Engineer: The target is a SLAP domain-containing protein from Cytobacillus, possibly a single domain of it: MHSLVFQEKWASTLSEKDRKEIEGIYSQSVPHLQKGMIGFTSIWQAKNHREDLLISVLIQNTTKEAFVLEHTVVSYLAEDGTQLAQHIFTTNQIHVEPNTSMPWTFIFPGAGDVLERGAGRLVLVD

The starting design is a 67-residue minibinder: NEEEELFEKYGKIFVLQFLAALQSLGIDDDEKFEKAKKQLLEVMKKTDDPEEIIKKADEIVEKIKKQ

The two are predicted to dock like this:
Amino acid sequence: MHSLVFQEKWASTLSEKDRKEIEGIYSQSVPHLQKGMIGFTSIWQAKNHREDLLISVLIQNTTKEAFVLEHTVVSYLAEDGTQLAQHIFTTNQIHVEPNTSMPWTFIFPGAGDVLERGAGRLVLVD
Amino acid sequence: NEEEELFEKYGKIFVLQFLAALQSLGIDDDEKFEKAKKQLLEVMKKTDDPEEIIKKADEIVEKIKKQ
Repeated sequence: MHSLVFQEKWASTLSEKDRKEIEGIYSQSVPHLQKGMIGFTSIWQAKNHREDLLISVLIQNTTKEAFVLEHTVVSYLAEDGTQLAQHIFTTNQIHVEPNTSMPWTFIFPGAGDVLERGAGRLVLVD
Repeated sequence: NEEEELFEKYGKIFVLQFLAALQSLGIDDDEKFEKAKKQLLEVMKKTDDPEEIIKKADEIVEKIKKQ
């Protein structure tokens, strides 16, 4: 059984409208989850005042082990597979249990112009 | 109620611009988080300009970084 889990600070800062939007995205994603991998389902994209690219996704873990971000290379790809941005992420604030989806925002420094290219998708490298 | 209305209006700014920035800096102190959140809510009461709110959110995060 797969579940959707919000970190406490996400739960306390999301509006009811935005929470329901994420819940809907989650529900639509479940039939398409592949077993034994870490996947990303897109939620939102934006840029900040410093022109960084902000990509919000569901981190979806169908493996048997917890997923953490430790020297983890993530790419943001255009629909055609072109790499638009890439960054290495390390944080102790993410821990996604087996069979769990969890929202998270990845920040790609200085890549805000990529937003004009339209929607992309996150992938793990390696 | 007033905070809930601000969340409905600006909720994505809270999540995308504010929370993500604090988490990227490794800030997970609940007291610092709540203090910064209250400061951002006060900004949102004084202006309706999303770009100004985003700028102020960044400034609040930077100030916390220095503590």

How does it sit?

Analyst: Every structure and binding verdict here is predicted from a modeled interface, not measured. The binder has three helices, and the first makes most of the contacts. Its V15, L16 and L19 cover a patch around the target's W10 and W44, while its E8, Q17 and Q23 form hydrogen bonds. Helix 2 meets the target's K9, and helix 3 reaches the target's H49 and R50. Each variant is compared with its parent, the best design up to that point.

Engineer: In helix 1, binder E8 hydrogen-bonds to the backbone of target E16. Real talk, is E8->N bad news for binding?

Analyst: No, the prediction is neutral. Asparagine only grazes target S15 and E16, which suggests that the hydrogen bond is dispensable. The parent keeps E8.

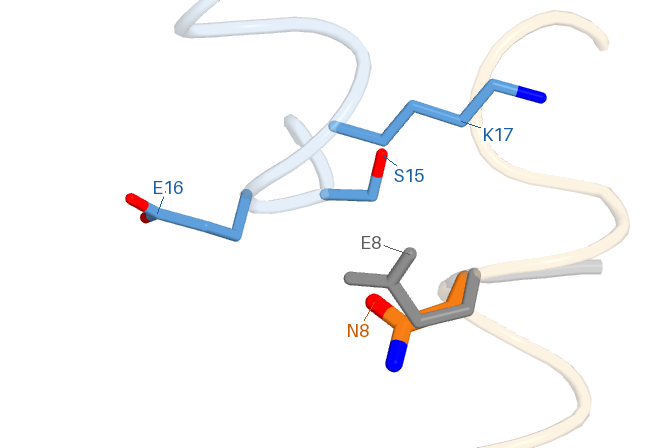
E8->N, with the old side chain gray, the new one orange, and target S15, E16 and K17 blue. Here and below, any dashes link polar atoms that lie close in one sampled model; the text follows the consensus of the predictions, so the two can differ.

Engineer: Binder G26, in a loop, just brushes target Q93. What's G26->V likely to do to binding?

Analyst: Likely diminish it sharply. The variant has no reliable modeled placement. Glycine allows backbone angles that valine resists, so the turn after helix 1 may need it.

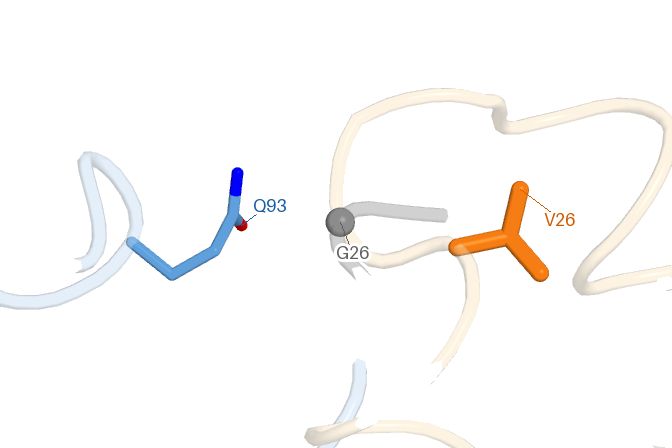
G26->V beside target Q93.

Engineer: Binder D30, in helix 2, forms a salt bridge with target K9. Does D30->M strengthen the binder's hold?

Analyst: No, predicted binding stays roughly where it is. Methionine lies against the target's E8 and K9. Binder Q23 gains a hydrogen bond to the target's T105 backbone, while some packing elsewhere disappears. These changes may cancel out, and D30 stays.

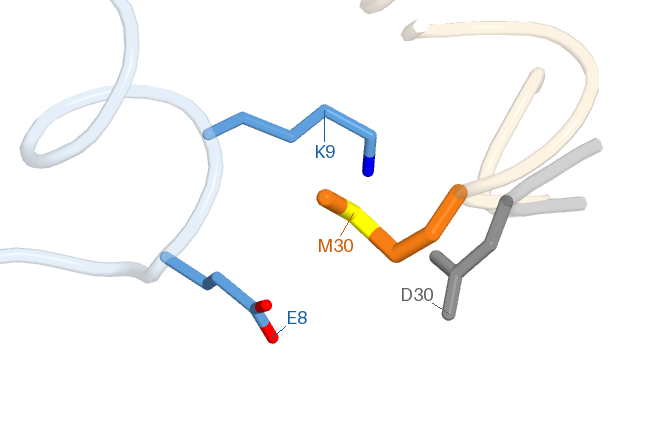
D30->M with target E8 and K9.

Engineer: Back to binder E8 and its bond to the target's E16 backbone. Should I prioritize E8->R when choosing which binders to make?

Analyst: No, deprioritize it; predicted binding falls steeply, with no dependable pose. Since asparagine is tolerated, losing the negative charge is an unlikely cause. Arginine's bulk, or its positive charge near target K17, is more plausible.

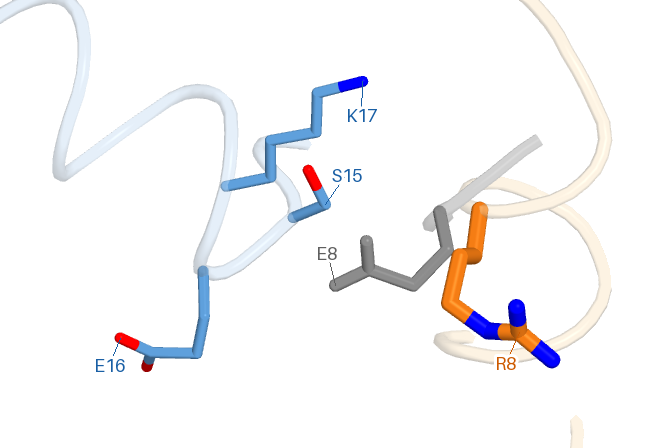
E8->R near target S15, E16 and K17.

Engineer: Binder L19, in helix 1, rests against target K9 and W10. How does the L19->P substitution alter the interaction?

Analyst: The modeled interaction is diminished. Proline keeps the W10 contact but loses K9, and contacts shift along the helix. It lacks the backbone hydrogen-bond donor a helix uses, so it probably distorts this one.

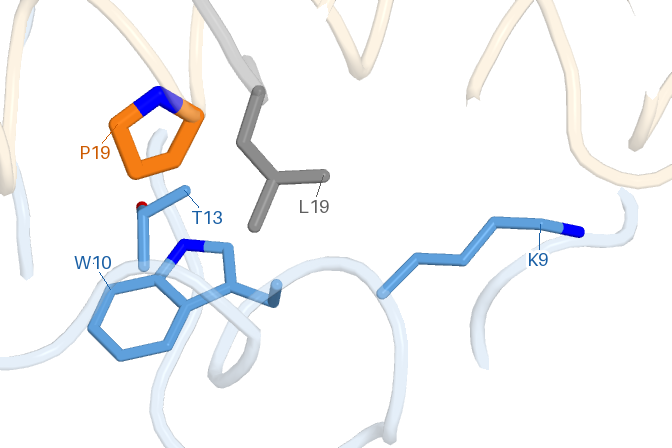
L19->P with target K9, W10 and T13.

Engineer: Binder Q17, also in helix 1, hydrogen-bonds to the backbone of target K47 and leans on N48. Does Q17->S compromise binding relative to the parent?

Analyst: Yes, severely, according to the prediction. No trustworthy pose emerges, but serine is probably too short to reach the backbone that glutamine's amide engages.

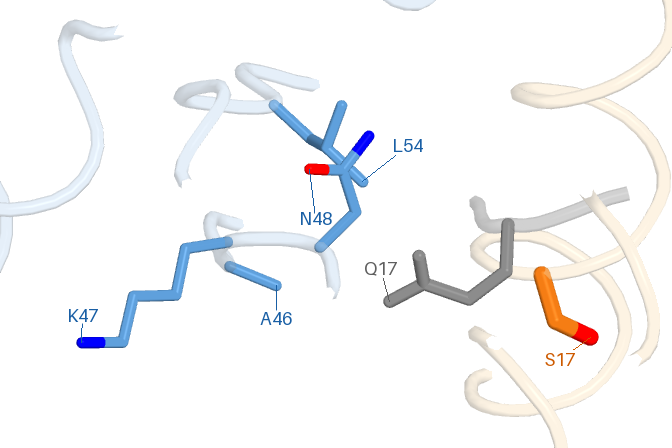
Q17->S with target A46, K47, N48 and L54.

Engineer: Binder K37, in helix 2, makes only glancing contact with target S12. Frankly, is K37->S bad news?

Analyst: Yes, predicted binding suffers greatly, and the binder's placement becomes uncertain. So faint a contact doesn't explain that. Serine may support the helix less well than lysine does.

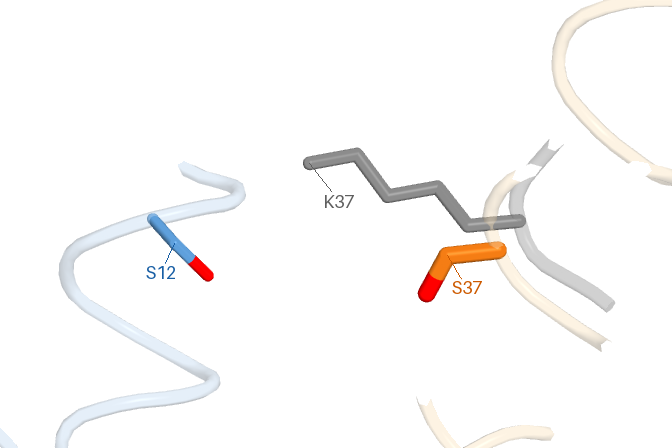
K37->S beside target S12.

Engineer: Binder L16, in helix 1, sits against target W44. What's L16->I likely to do?

Analyst: Likely little or nothing. Isoleucine keeps W44 and adds target L54, while binder A20 loses its contact with target T105. Either hydrophobic shape seems to suit these strand residues. The parent keeps leucine.

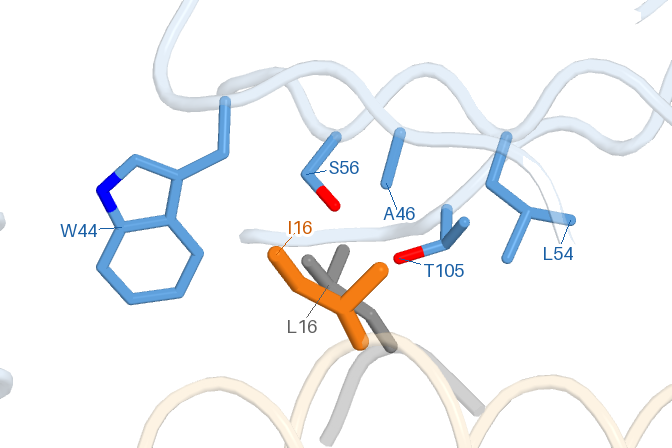
L16->I among target W44, A46, L54, S56 and T105.

Engineer: Binder Q23, late in helix 1, contacts target Q93 and W104, and its backbone hydrogen-bonds to Q93. Does Q23->K strengthen the hold?

Analyst: No, computed binding gets much weaker, and no pose is convincing. Lysine may bring positive charge too near target K9, and its side chain cannot accept hydrogen bonds as glutamine's can.

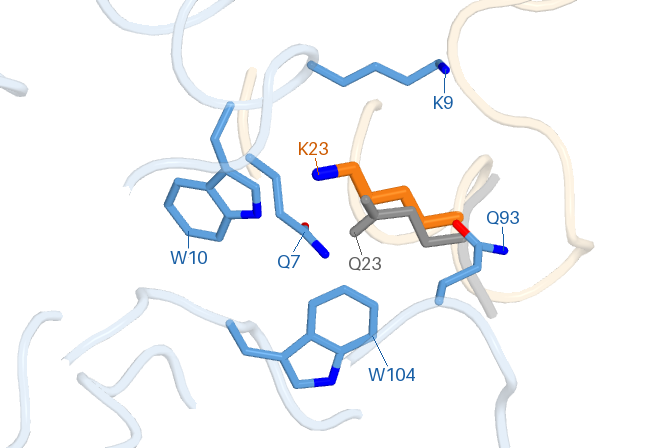
Q23->K, with the variant laid onto the parent's pose, near target Q7, K9, W10, Q93 and W104.

Engineer: Next door, binder S24 only skims target I107. Should I prioritize S24->N?

Analyst: Yes, prioritize it; predicted binding rises. Asparagine hydrogen-bonds to the backbone of target T105 and settles against I107. Binder Q23 trades its contacts with target Q93 for a hydrogen bond to W10. The longer amide probably reaches a strand that serine cannot engage. This variant becomes the parent.

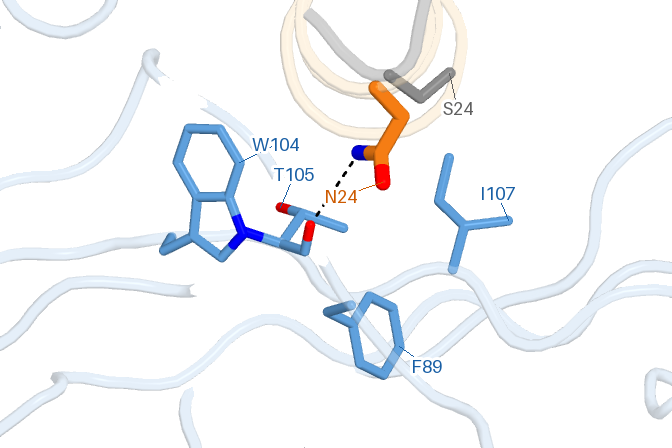
S24->N with target F89, W104, T105 and I107.

Engineer: In this parent, binder V15 in helix 1 touches target W10, L14 and W44. How does V15->I alter the interaction?

Analyst: The predicted interaction is enhanced. Isoleucine keeps those contacts and recovers one with target T13 that is lost with S24->N. Its extra carbon probably fills this hydrophobic patch better, even though binder E8 and Q23 lose their hydrogen bonds to target E16 and W10. The parent now carries I15 and N24.

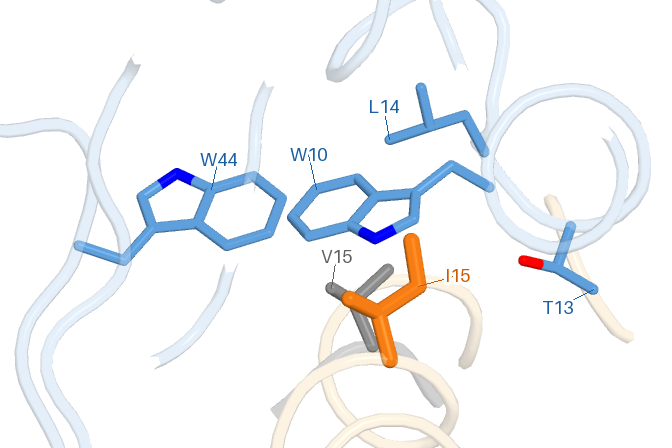
V15->I among target W10, T13, L14 and W44.

Engineer: Binder Q17 still bonds to the target's K47 backbone and touches N48. Does Q17->T compromise binding relative to the parent?

Analyst: Yes, it is predicted to. Threonine makes no lasting target contact, and the binder's helix 3 loses some packing against target H49 and R50. Like serine, it seems to lack the reach.

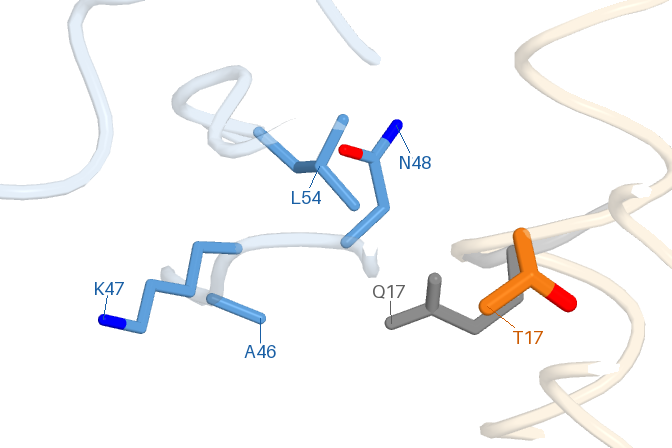
Q17->T near target A46, K47, N48 and L54.

Engineer: Binder I15 nestles among target W10, T13, L14 and W44. Straight answer, is I15->G bad news?

Analyst: Yes, modeled binding suffers badly. Glycine has only faint contact with target T13 and T105. Removing the side chain probably leaves a gap and loosens the helix. Across glycine, valine and isoleucine, the predictions improve with hydrophobic bulk.

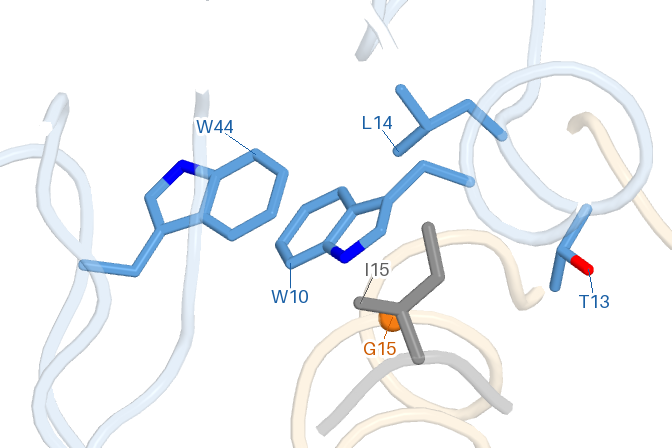
I15->G with target W10, T13, L14 and W44.

Engineer: Binder F7, early in helix 1, lies against target T13. What's F7->S likely to do to binding?

Analyst: Likely diminish it a great deal. Serine scarcely reaches target T13 and S15, and more distant contacts go too, including binder L16 with target L54. The large ring may help seat the whole helix.

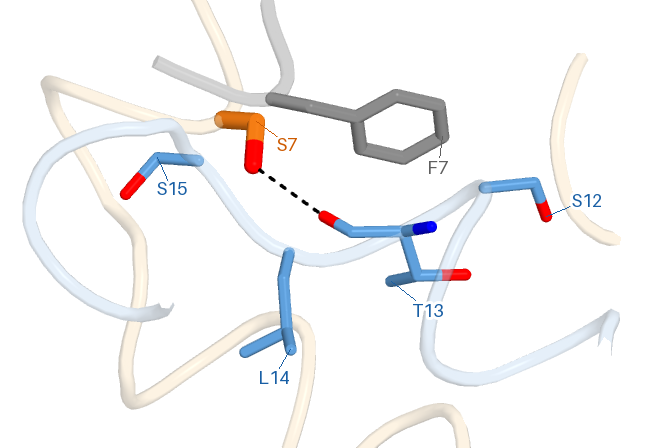
F7->S alongside target S12, T13, L14 and S15.

Engineer: Binder I27, in the loop after helix 1, has marginal contact with target Q93. Does I27->A strengthen the hold?

Analyst: No, predicted binding gets far weaker. Alanine grazes target K9 and Q93, while binder L16 and N24 lose their packing against target L54 and I107, respectively. The direct contacts explain little; isoleucine may brace the binder's own fold.

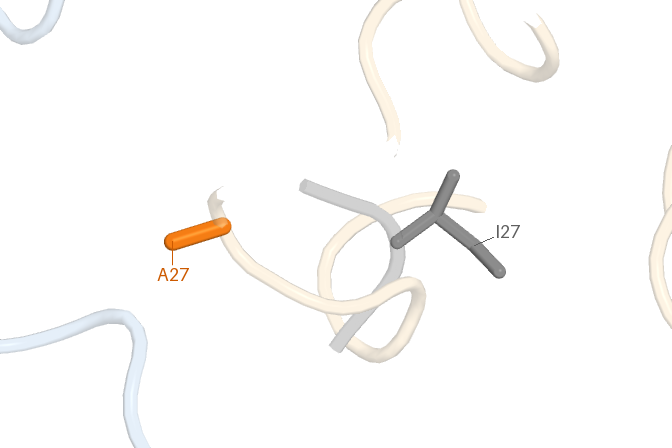
I27->A, with the parent laid onto the variant's pose and no target residue near enough to draw.

Engineer: Binder F33, in helix 2, presses against target K9. Should I prioritize F33->L?

Analyst: No, deprioritize it; expected binding drops sharply, and the pose is unresolved. Leucine is also hydrophobic, so the ring's size or flat face may matter, either against the lysine's carbon chain or within the binder.

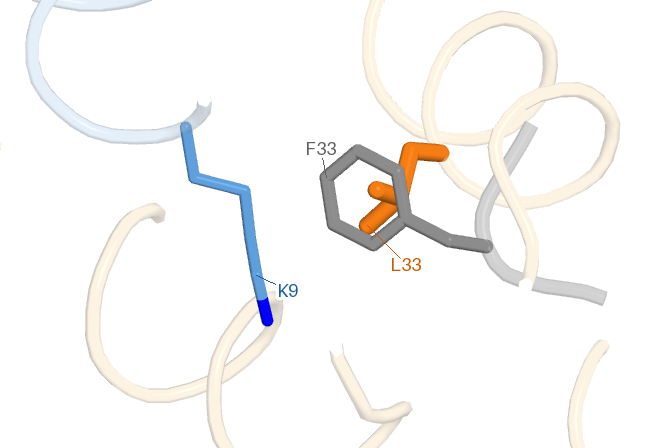
F33->L beside target K9.

Engineer: Binder L19 still contacts target K9 and W10. How does L19->F alter the interaction?

Analyst: The computed interaction is diminished. Phenylalanine touches the same residues, and binder Q23 even regains a hydrogen bond to target W10, so the contacts don't account for it. With proline also faring worse, leucine may simply fit this helical site better.

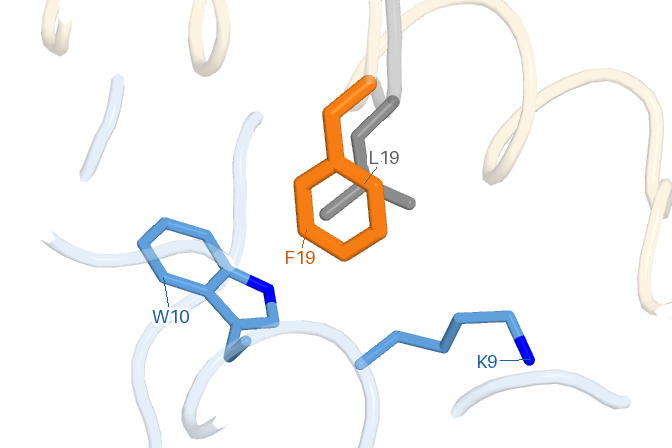
L19->F with target K9 and W10.

Engineer: Binder E4, near the start of helix 1, has no persistent contact with the target. Does E4->K compromise binding relative to the parent?

Analyst: No, it's a predicted improvement, and it is carried forward. Lysine has no persistent contact either. Binder E8 regains its bond to the target's E16 backbone, but that also happens in losing variants, so it is a weak explanation. Lysine might ease repulsion among the binder's neighboring glutamates, or complement target E16 and D18 from a distance.

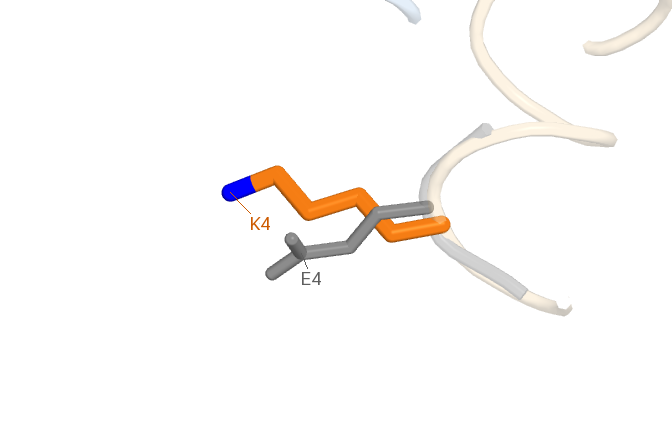
E4->K, with no target residue close enough to show.

Engineer: Which design comes out best overall?

Analyst: The one combining E4->K, V15->I and S24->N, which has a confidently modeled interface and is predicted to bind far better than the start: NEEKELFEKYGKIFILQFLAALQNLGIDDDEKFEKAKKQLLEVMKKTDDPEEIIKKADEIVEKIKKQ

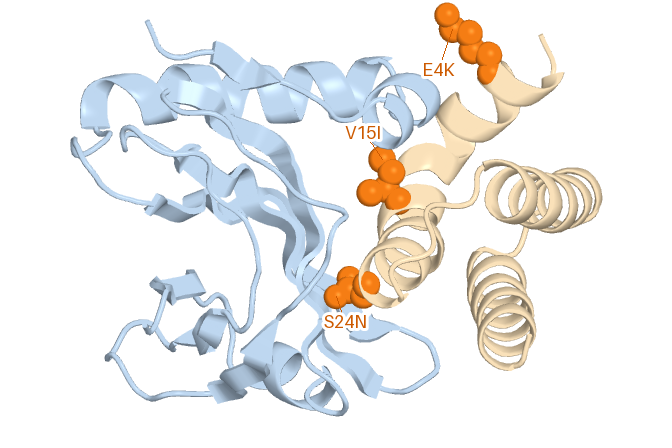
The final complex, with the target pale blue, the binder pale orange, and the substituted side chains K4, I15 and N24 as orange spheres.

Engineer: So what does this target want from a binder?

Analyst: The predictions favor a helix that lays aliphatic side chains over the target's W10 and W44. On the binder, that means isoleucine at 15, leucine or isoleucine at 16, and leucine at 19. Beside that patch, they favor amides long enough to hydrogen-bond to the backbone of the target's strands: binder Q17 to target K47, and binder N24 to target T105. They also favor keeping binder Q23 against target W104, and the rings of binder F7 and F33 against target T13 and K9.

Binder positions with little direct contact count too. Lysine is preferred to glutamate at 4, and G26, I27 and K37 are best kept, possibly for the sake of the fold. There is some freedom at 8, which accepts asparagine, and at 30, which accepts methionine. The predictions argue against arginine at 8, lysine at 23, proline or phenylalanine at 19, and smaller side chains at 7, 15, 17 or 33.